# A nanobody against a lipoyl-binding domain

The target was a lipoyl-binding domain-containing protein from an Anaerolineae bacterium, and the binder was a nanobody (VHH).

Target sequence: MAELKSVRLVNLHPRMDDSVLIDWLKQEGDLVRCGESLYIVETRKGVFEVPSEFDGRIARLLVGRGASVVPGQELALIELVA

Starting nanobody: QVQLVESGGGLVQAGGSLRLSCAVSGRTSSVKAVGWFRQAPGKEREFVAGIALEGGIKYVADSAKGRFTISRDNAKNSVYLQMDSLKPEDTALYYCAATDKDELYAFEEVGEDFYWGQGTQVTVSS

The two are predicted to dock like this:
Amino acid sequence: MAELKSVRLVNLHPRMDDSVLIDWLKQEGDLVRCGESLYIVETRKGVFEVPSEFDGRIARLLVGRGASVVPGQELALIELVA
Amino acid sequence: QVQLVESGGGLVQAGGSLRLSCAVSGRTSSVKAVGWFRQAPGKEREFVAGIALEGGIKYVADSAKGRFTISRDNAKNSVYLQMDSLKPEDTALYYCAATDKDELYAFEEVGEDFYWGQGTQVTVSS
């Protein structure tokens, strides 16, 4: 049975509040390796490119390009491989 | 304590590409992030891009967005700056810098102290 992991917006700096998901660097169905860049987010401090924490397949992208997001919010589901 | 050595600079035509390397040695366990800066003659040193060595989060200045990519190779203790679509205004002395802070936005804050390399010259001709 495949296990799904939540990709949640990481806390990039103290008092991180308003943020925008700028873009996804992978699409649903794509394989991603741990450490491979996955999404770009803009905070009040700047623009960050954030890597995947997991090896797996992008099962679902829950948040669209340009959406407002907060730290801890679920952004995507990854189906673990192995 | 921490030494940084840049390489990969040179002369390139506009529209071309270069890959800079920053080799990190010494007490590397104290290094949390590495960034690239550049300084053109008569101008202030400006931040280009940074990478957290743990986790791999990247931070890119507006002037470099879409053209420059920062990366790392843990096995070689090296950080790279891939520069594509180079323009004459990218001509500068490029430095890498290291910090014991994992907050990448610190690279853009005035008064922060870093370990510095000696720099590598990038010259882009039209």

The site on the target comprised the strand residues E42, V47, F48, E49, V50 and P51, together with the loop residues L12, H13, P14, G35, S37, R44, K45 and G46. Numbering runs sequentially along each chain and follows no antibody scheme.

Every structure and outcome described here came from a computer prediction, and none from an experiment. Each design was made from the running best, initially the starting nanobody, and was compared with it.

## Y105E

The substitution Y105E, in CDR3, came out behind in the prediction. It exchanged an aromatic ring for a smaller, negatively charged side chain. Neither this design nor the starting nanobody could be placed reliably on the target, so no particular contact explained the loss.

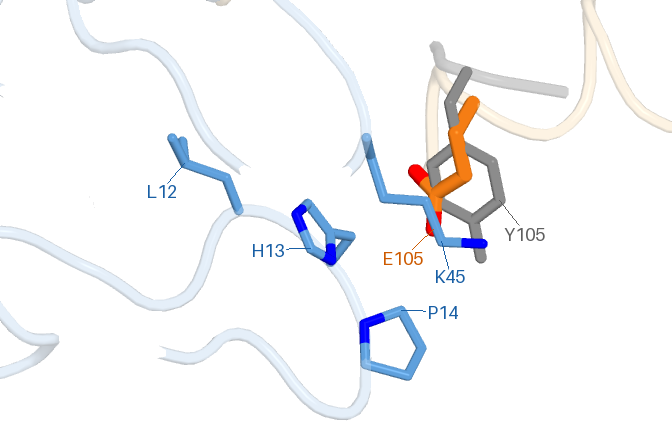
Y105E near target L12, H13, P14 and K45, with the old side chain in gray, the new one in orange and target residues in blue. Only one of the repeated predictions is pictured each time, with dashes for its possible hydrogen bonds; the text counts only contacts that most of the models share.

## G56L and Y105I

Combining G56L in CDR2 with Y105I weakened predicted binding. Both substitutions introduced aliphatic side chains, which can be useful where a nonpolar surface is within reach. The binding mode stayed uncertain, however, and their effects could not be separated.

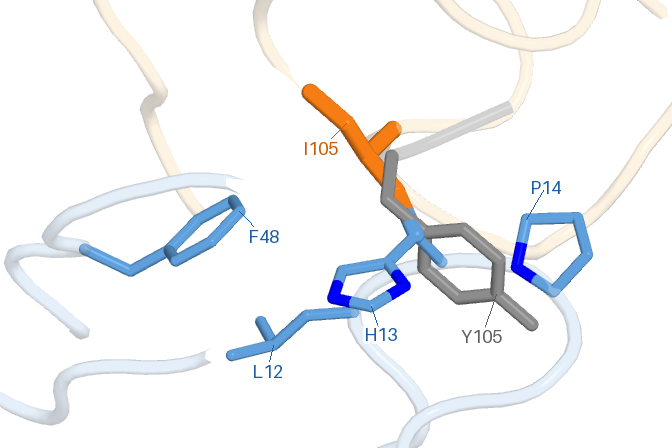
Y105I near target L12, H13, P14 and F48, with the old binder laid onto the new pose.

## G56N

With G56N, predicted affinity decreased. Asparagine added a polar amide where glycine had no side chain, but without a dependable model of the complex, its surroundings were unknown.

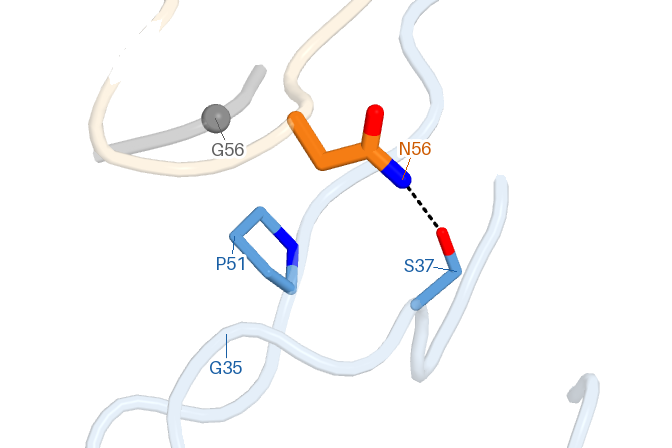
G56N with target G35, S37 and P51.

## G55L and Y105R

G55L in CDR2, made together with Y105R, left predicted binding about the same. This design did adopt a credible pose, in which binder R105 rested against target P14 and binder L55 grazed target P51. These contacts brought no clear advantage, and the starting nanobody remained the running best.

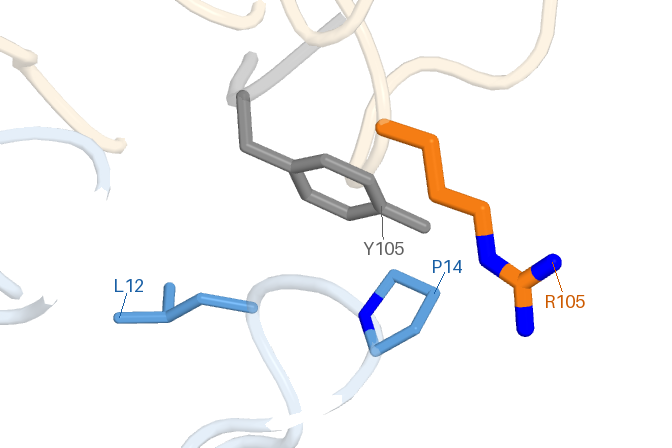
Y105R near target L12 and P14, with the old binder laid onto the new pose.

## G56A

The G56A design fell behind the starting nanobody in the prediction. Alanine adds only a methyl group, though it also disfavors some backbone conformations open to glycine. The pose was too uncertain to show whether either effect mattered.

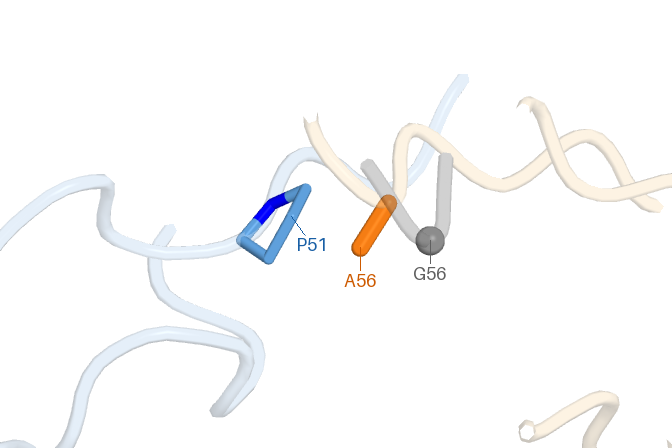
G56A with target P51.

## G56E

Predicted binding was also weaker with G56E. The substitution put a negative charge into CDR2, and again no reliable contacts were available to interpret. An amide, a methyl group and a carboxylate had now each fared worse than glycine at this position in the starting nanobody.

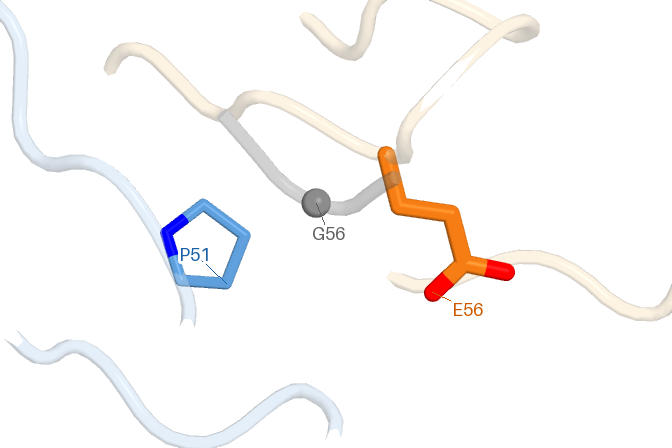
G56E with target P51.

## G55T and Y59W

The CDR2 pair G55T and Y59W increased predicted affinity. Where the starting nanobody had no settled placement, this design set binder W59 against target F48, while binder T55 only brushed target P51. The broad indole of tryptophan plausibly suited the phenylalanine ring, but neither substitution was made alone, so the gain belonged to the pair. Both were carried forward in the new running best.

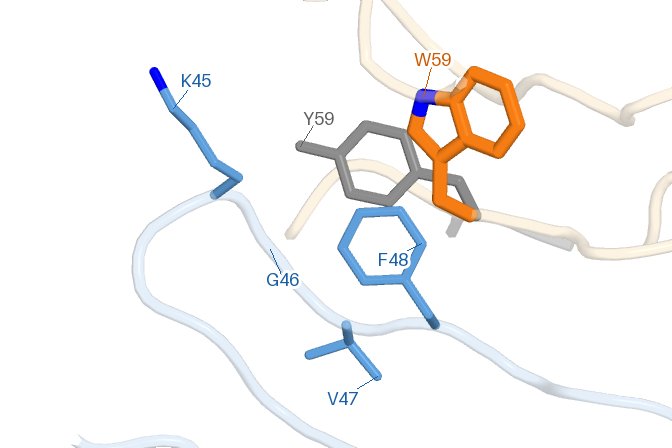
Y59W with target K45, G46, V47 and F48.

## I57P

I57P, in CDR2, made predicted binding much weaker. Binder I57 had lain against target L12, whereas the proline design had no well-defined pose. Proline restricts the backbone and lacks an amide hydrogen, so it may have distorted this stretch of CDR2 as well as disturbing a nonpolar contact.

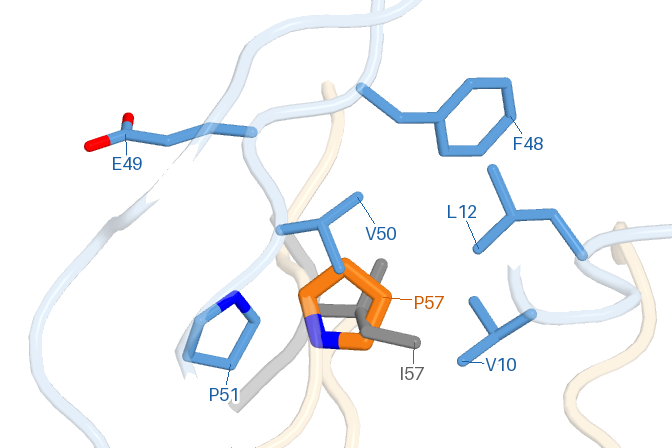
I57P with target V10, L12, F48, E49, V50 and P51.

## I57Y and Y105V

The design carrying I57Y and Y105V came out far behind in the prediction. In the running best, binder I57 met target L12 and binder Y105 met target H13; after the change, the nanobody could not be positioned with confidence. Tyrosine may have been too bulky at 57, valine too short at 105, or both.

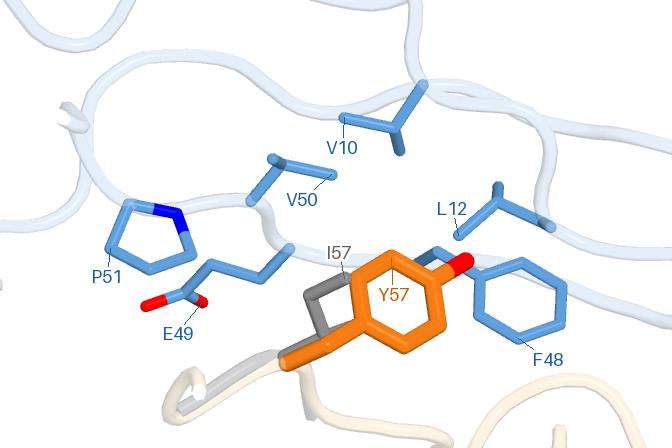
I57Y near target L12, F48, V50 and P51, with the variant laid onto the earlier design's pose.

## E108N

Predicted affinity was essentially unchanged by E108N in CDR3. Binder E108 had lain against target K45 and formed a salt bridge with it, while the shorter, neutral asparagine scarcely reached that lysine. The ion pair therefore seemed to contribute little, as often happens when water competes for surface charges. The running best kept E108.

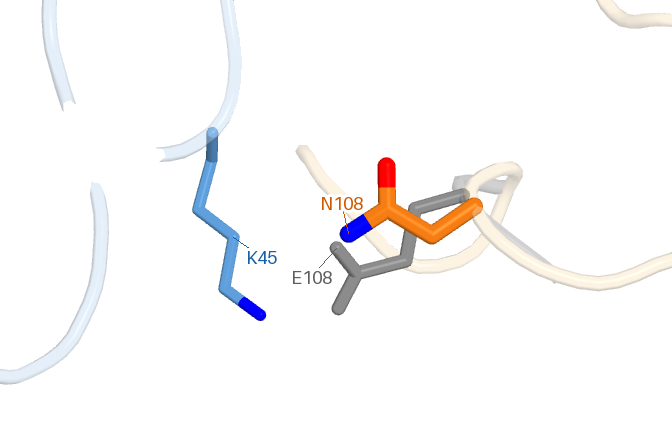
E108N with target K45.

## I57L

With I57L, predicted affinity increased greatly. Isoleucine had contacted only target L12, but leucine reached L12, F48, V50 and P51, a nonpolar patch spanning loop and strand. Elsewhere, the binder's framework residue K65 gained a salt bridge with target E42.

The two side chains are isomers: isoleucine branches next to the backbone, and leucine one carbon farther out. That shape probably let leucine fill the patch, and the new salt bridge suggested that the nanobody as a whole had settled differently. This design became the running best.

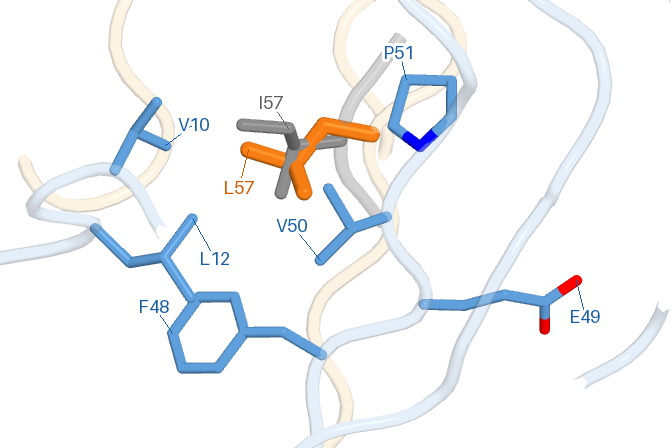
I57L with target V10, L12, F48, E49, V50 and P51.

## L57I and Y105W

Pairing the reversion L57I with Y105W left predicted binding far weaker. Binder residue 57 lost target F48, V50 and P51 and kept only L12. Binder W105 touched target L12 and K45 in addition to H13 and P14, which tyrosine had already reached. Given the earlier comparison of isoleucine with leucine, the reversion was the likely cause of the loss, and the wider reach of tryptophan did not make up for it.

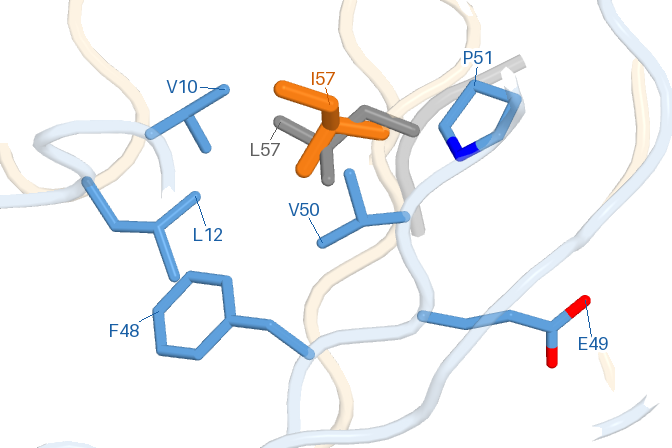
L57I with target V10, L12, F48, E49, V50 and P51.

## L57A

L57A sharply decreased predicted affinity. Leucine's contacts with target L12, F48, V50 and P51 gave way to an uncertain pose. Alanine is nonpolar too, but its methyl group was presumably too small to span the patch.

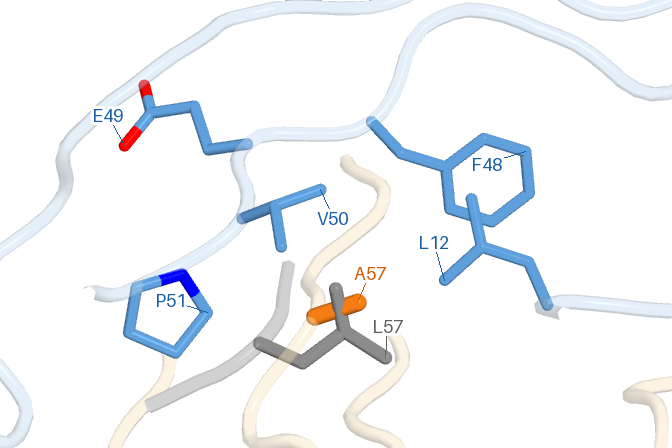
L57A with target L12, F48, E49, V50 and P51.

## L57V and K58N

Together, L57V and K58N put the design far behind in the prediction. Beside the nonpolar contacts of binder L57, binder K58 had engaged target E49 through packing, a salt bridge and a hydrogen bond between the two backbones. No reliable pose remained after the change. Valine is shorter than leucine and branches like isoleucine, while asparagine lacks lysine's charge, so either could have contributed.

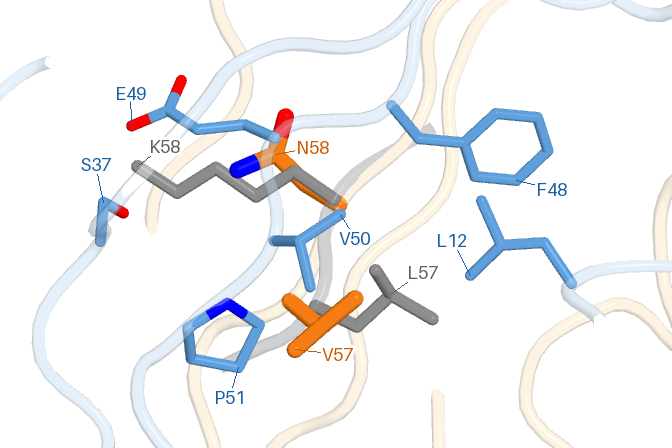
L57V and K58N near target L12, S37, F48, E49, V50 and P51, with the variant laid onto the earlier design's pose.

## W59S and Y105P

Predicted binding became much weaker with W59S and Y105P. Binder W59 had rested on target K45 and F48 and made a hydrogen bond to the K45 backbone, while binder Y105 had covered target H13 and P14. With both aromatic side chains gone, the placement was no longer trustworthy. Lost packing was a plausible cause, as was a CDR3 constrained by proline, but the design could not distinguish them.

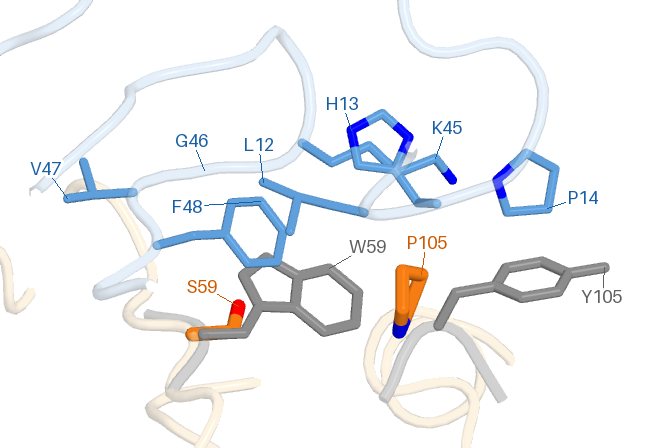
W59S and Y105P with target L12, H13, P14, K45, G46, V47 and F48.

## L57T

L57T brought a large decrease in predicted affinity, and the well-defined pose seen with leucine disappeared. Threonine is short, branches next to the backbone and carries a hydroxyl, all probably ill suited to target L12, F48, V50 and P51. Taken with the isoleucine and alanine results, this suggested that shape and reach mattered here as well as nonpolar character.

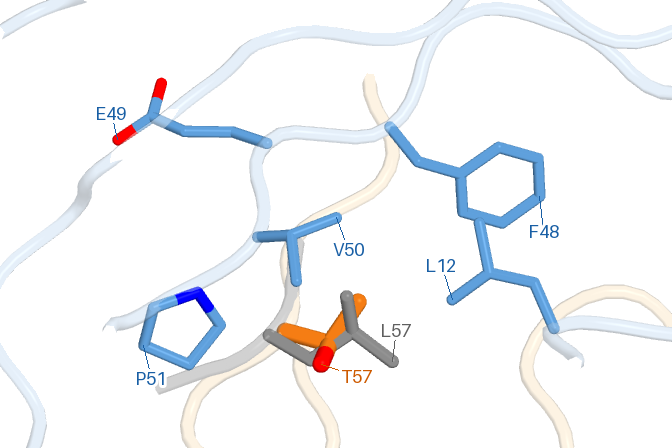
L57T with target L12, F48, E49, V50 and P51.

## G56K

The G56K design came out ahead in the prediction and became the running best. Glycine had made only glancing contact with target G35, E49 and P51, whereas lysine packed against G35. Its long side chain may have supplied useful reach toward that loop; no salt bridge appeared to explain the gain. The earlier substitutions at 56 had been made before T55, L57 and W59 were present, so they offered no direct comparison with lysine.

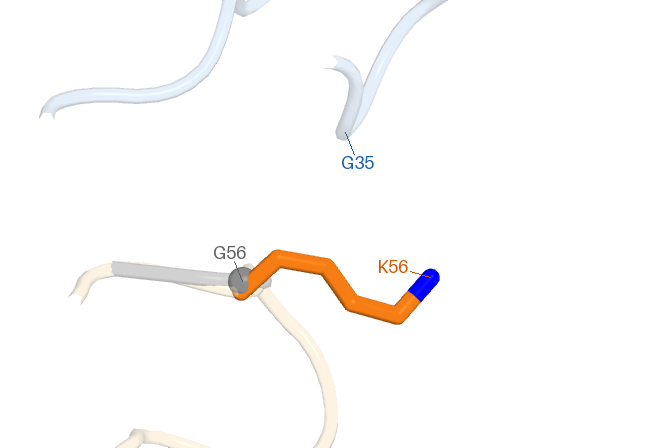
G56K with target G35.

## Y105T

Y105T weakened predicted binding. In the running best, binder Y105 lay across target H13, P14 and K45, but threonine retained only H13. The smaller side chain apparently could not bridge the two target loops as tyrosine had, and the substitution was not kept.

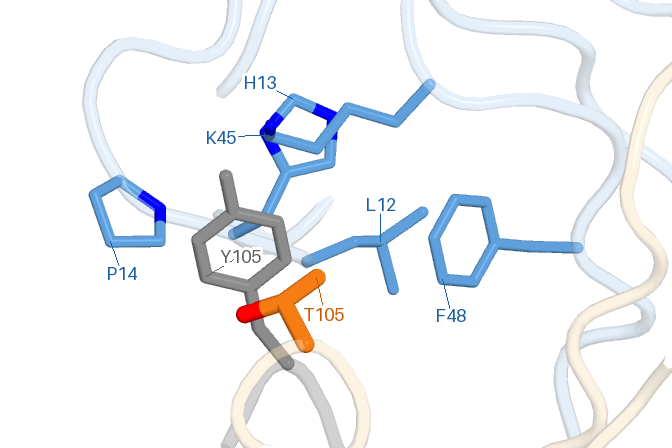
Y105T with target L12, H13, P14, K45 and F48.

## K58L and Y105F

With K58L and Y105F, predicted affinity decreased steeply. Binder L58 preserved the backbone hydrogen bond and the packing with target E49, but could not form the salt bridge. Binder F105, lacking tyrosine's hydroxyl, kept target H13 and P14 but lost K45. Each substitution thus removed a polar group while sparing much of the packing. Either loss might have been costly, and their shares remained unresolved.

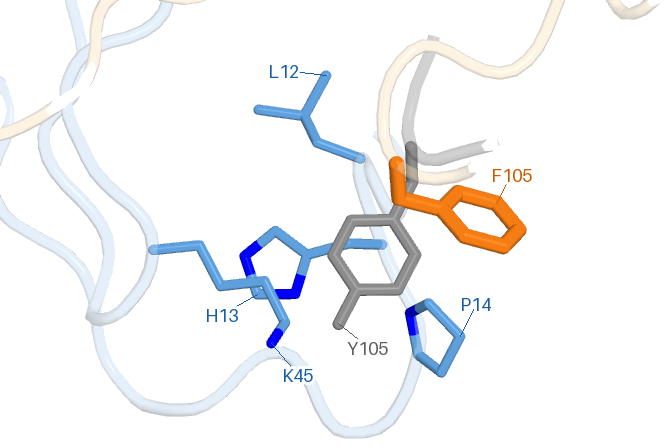
Y105F with target L12, H13, P14 and K45.

## The final design

The best design overall carried G55T, G56K, I57L and Y59W, all in CDR2. It came out far ahead of the starting nanobody in the prediction and had a confidently modelled interface.

Final nanobody: QVQLVESGGGLVQAGGSLRLSCAVSGRTSSVKAVGWFRQAPGKEREFVAGIALETKLKWVADSAKGRFTISRDNAKNSVYLQMDSLKPEDTALYYCAATDKDELYAFEEVGEDFYWGQGTQVTVSS

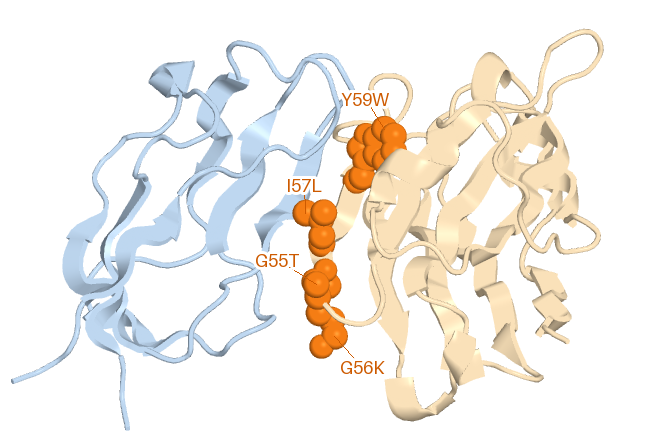
The whole final complex, with the target in pale blue, the binder in pale orange and the side chains that differ from the start as orange spheres.

## What the predictions favored

The predictions favored a binder that ran CDR2 and the adjoining framework along the target's strand, with backbone hydrogen bonds from binder K58 to target E49 and from binder V60 to target V47. The clearest side-chain preference was for leucine at 57, set into the patch of target L12, F48, V50 and P51. Beside it, lysine at 56 helped, probably by reaching target G35. Lysine at 58 complemented target E49, and tryptophan at 59 met target F48 and K45, although both positions were only ever changed alongside others.

In CDR3, the favored residue at 105 was tyrosine, whose side chain spanned target H13, P14 and K45. Charge pairs needed individual judgment. The salt bridge from binder E108 to target K45 appeared dispensable where it was tested. Binder K65 paired with target E42, while binder D62 placed a like charge near the same glutamate, and neither framework position was varied.

The predictions argued most strongly against proline, alanine or side chains branched next to the backbone at 57, even one as similar to leucine as isoleucine. They also disfavored shrinking Y105 to threonine, removing the aromatic side chains at 59 and 105 together, and giving up the charge at 58 along with the hydroxyl at 105.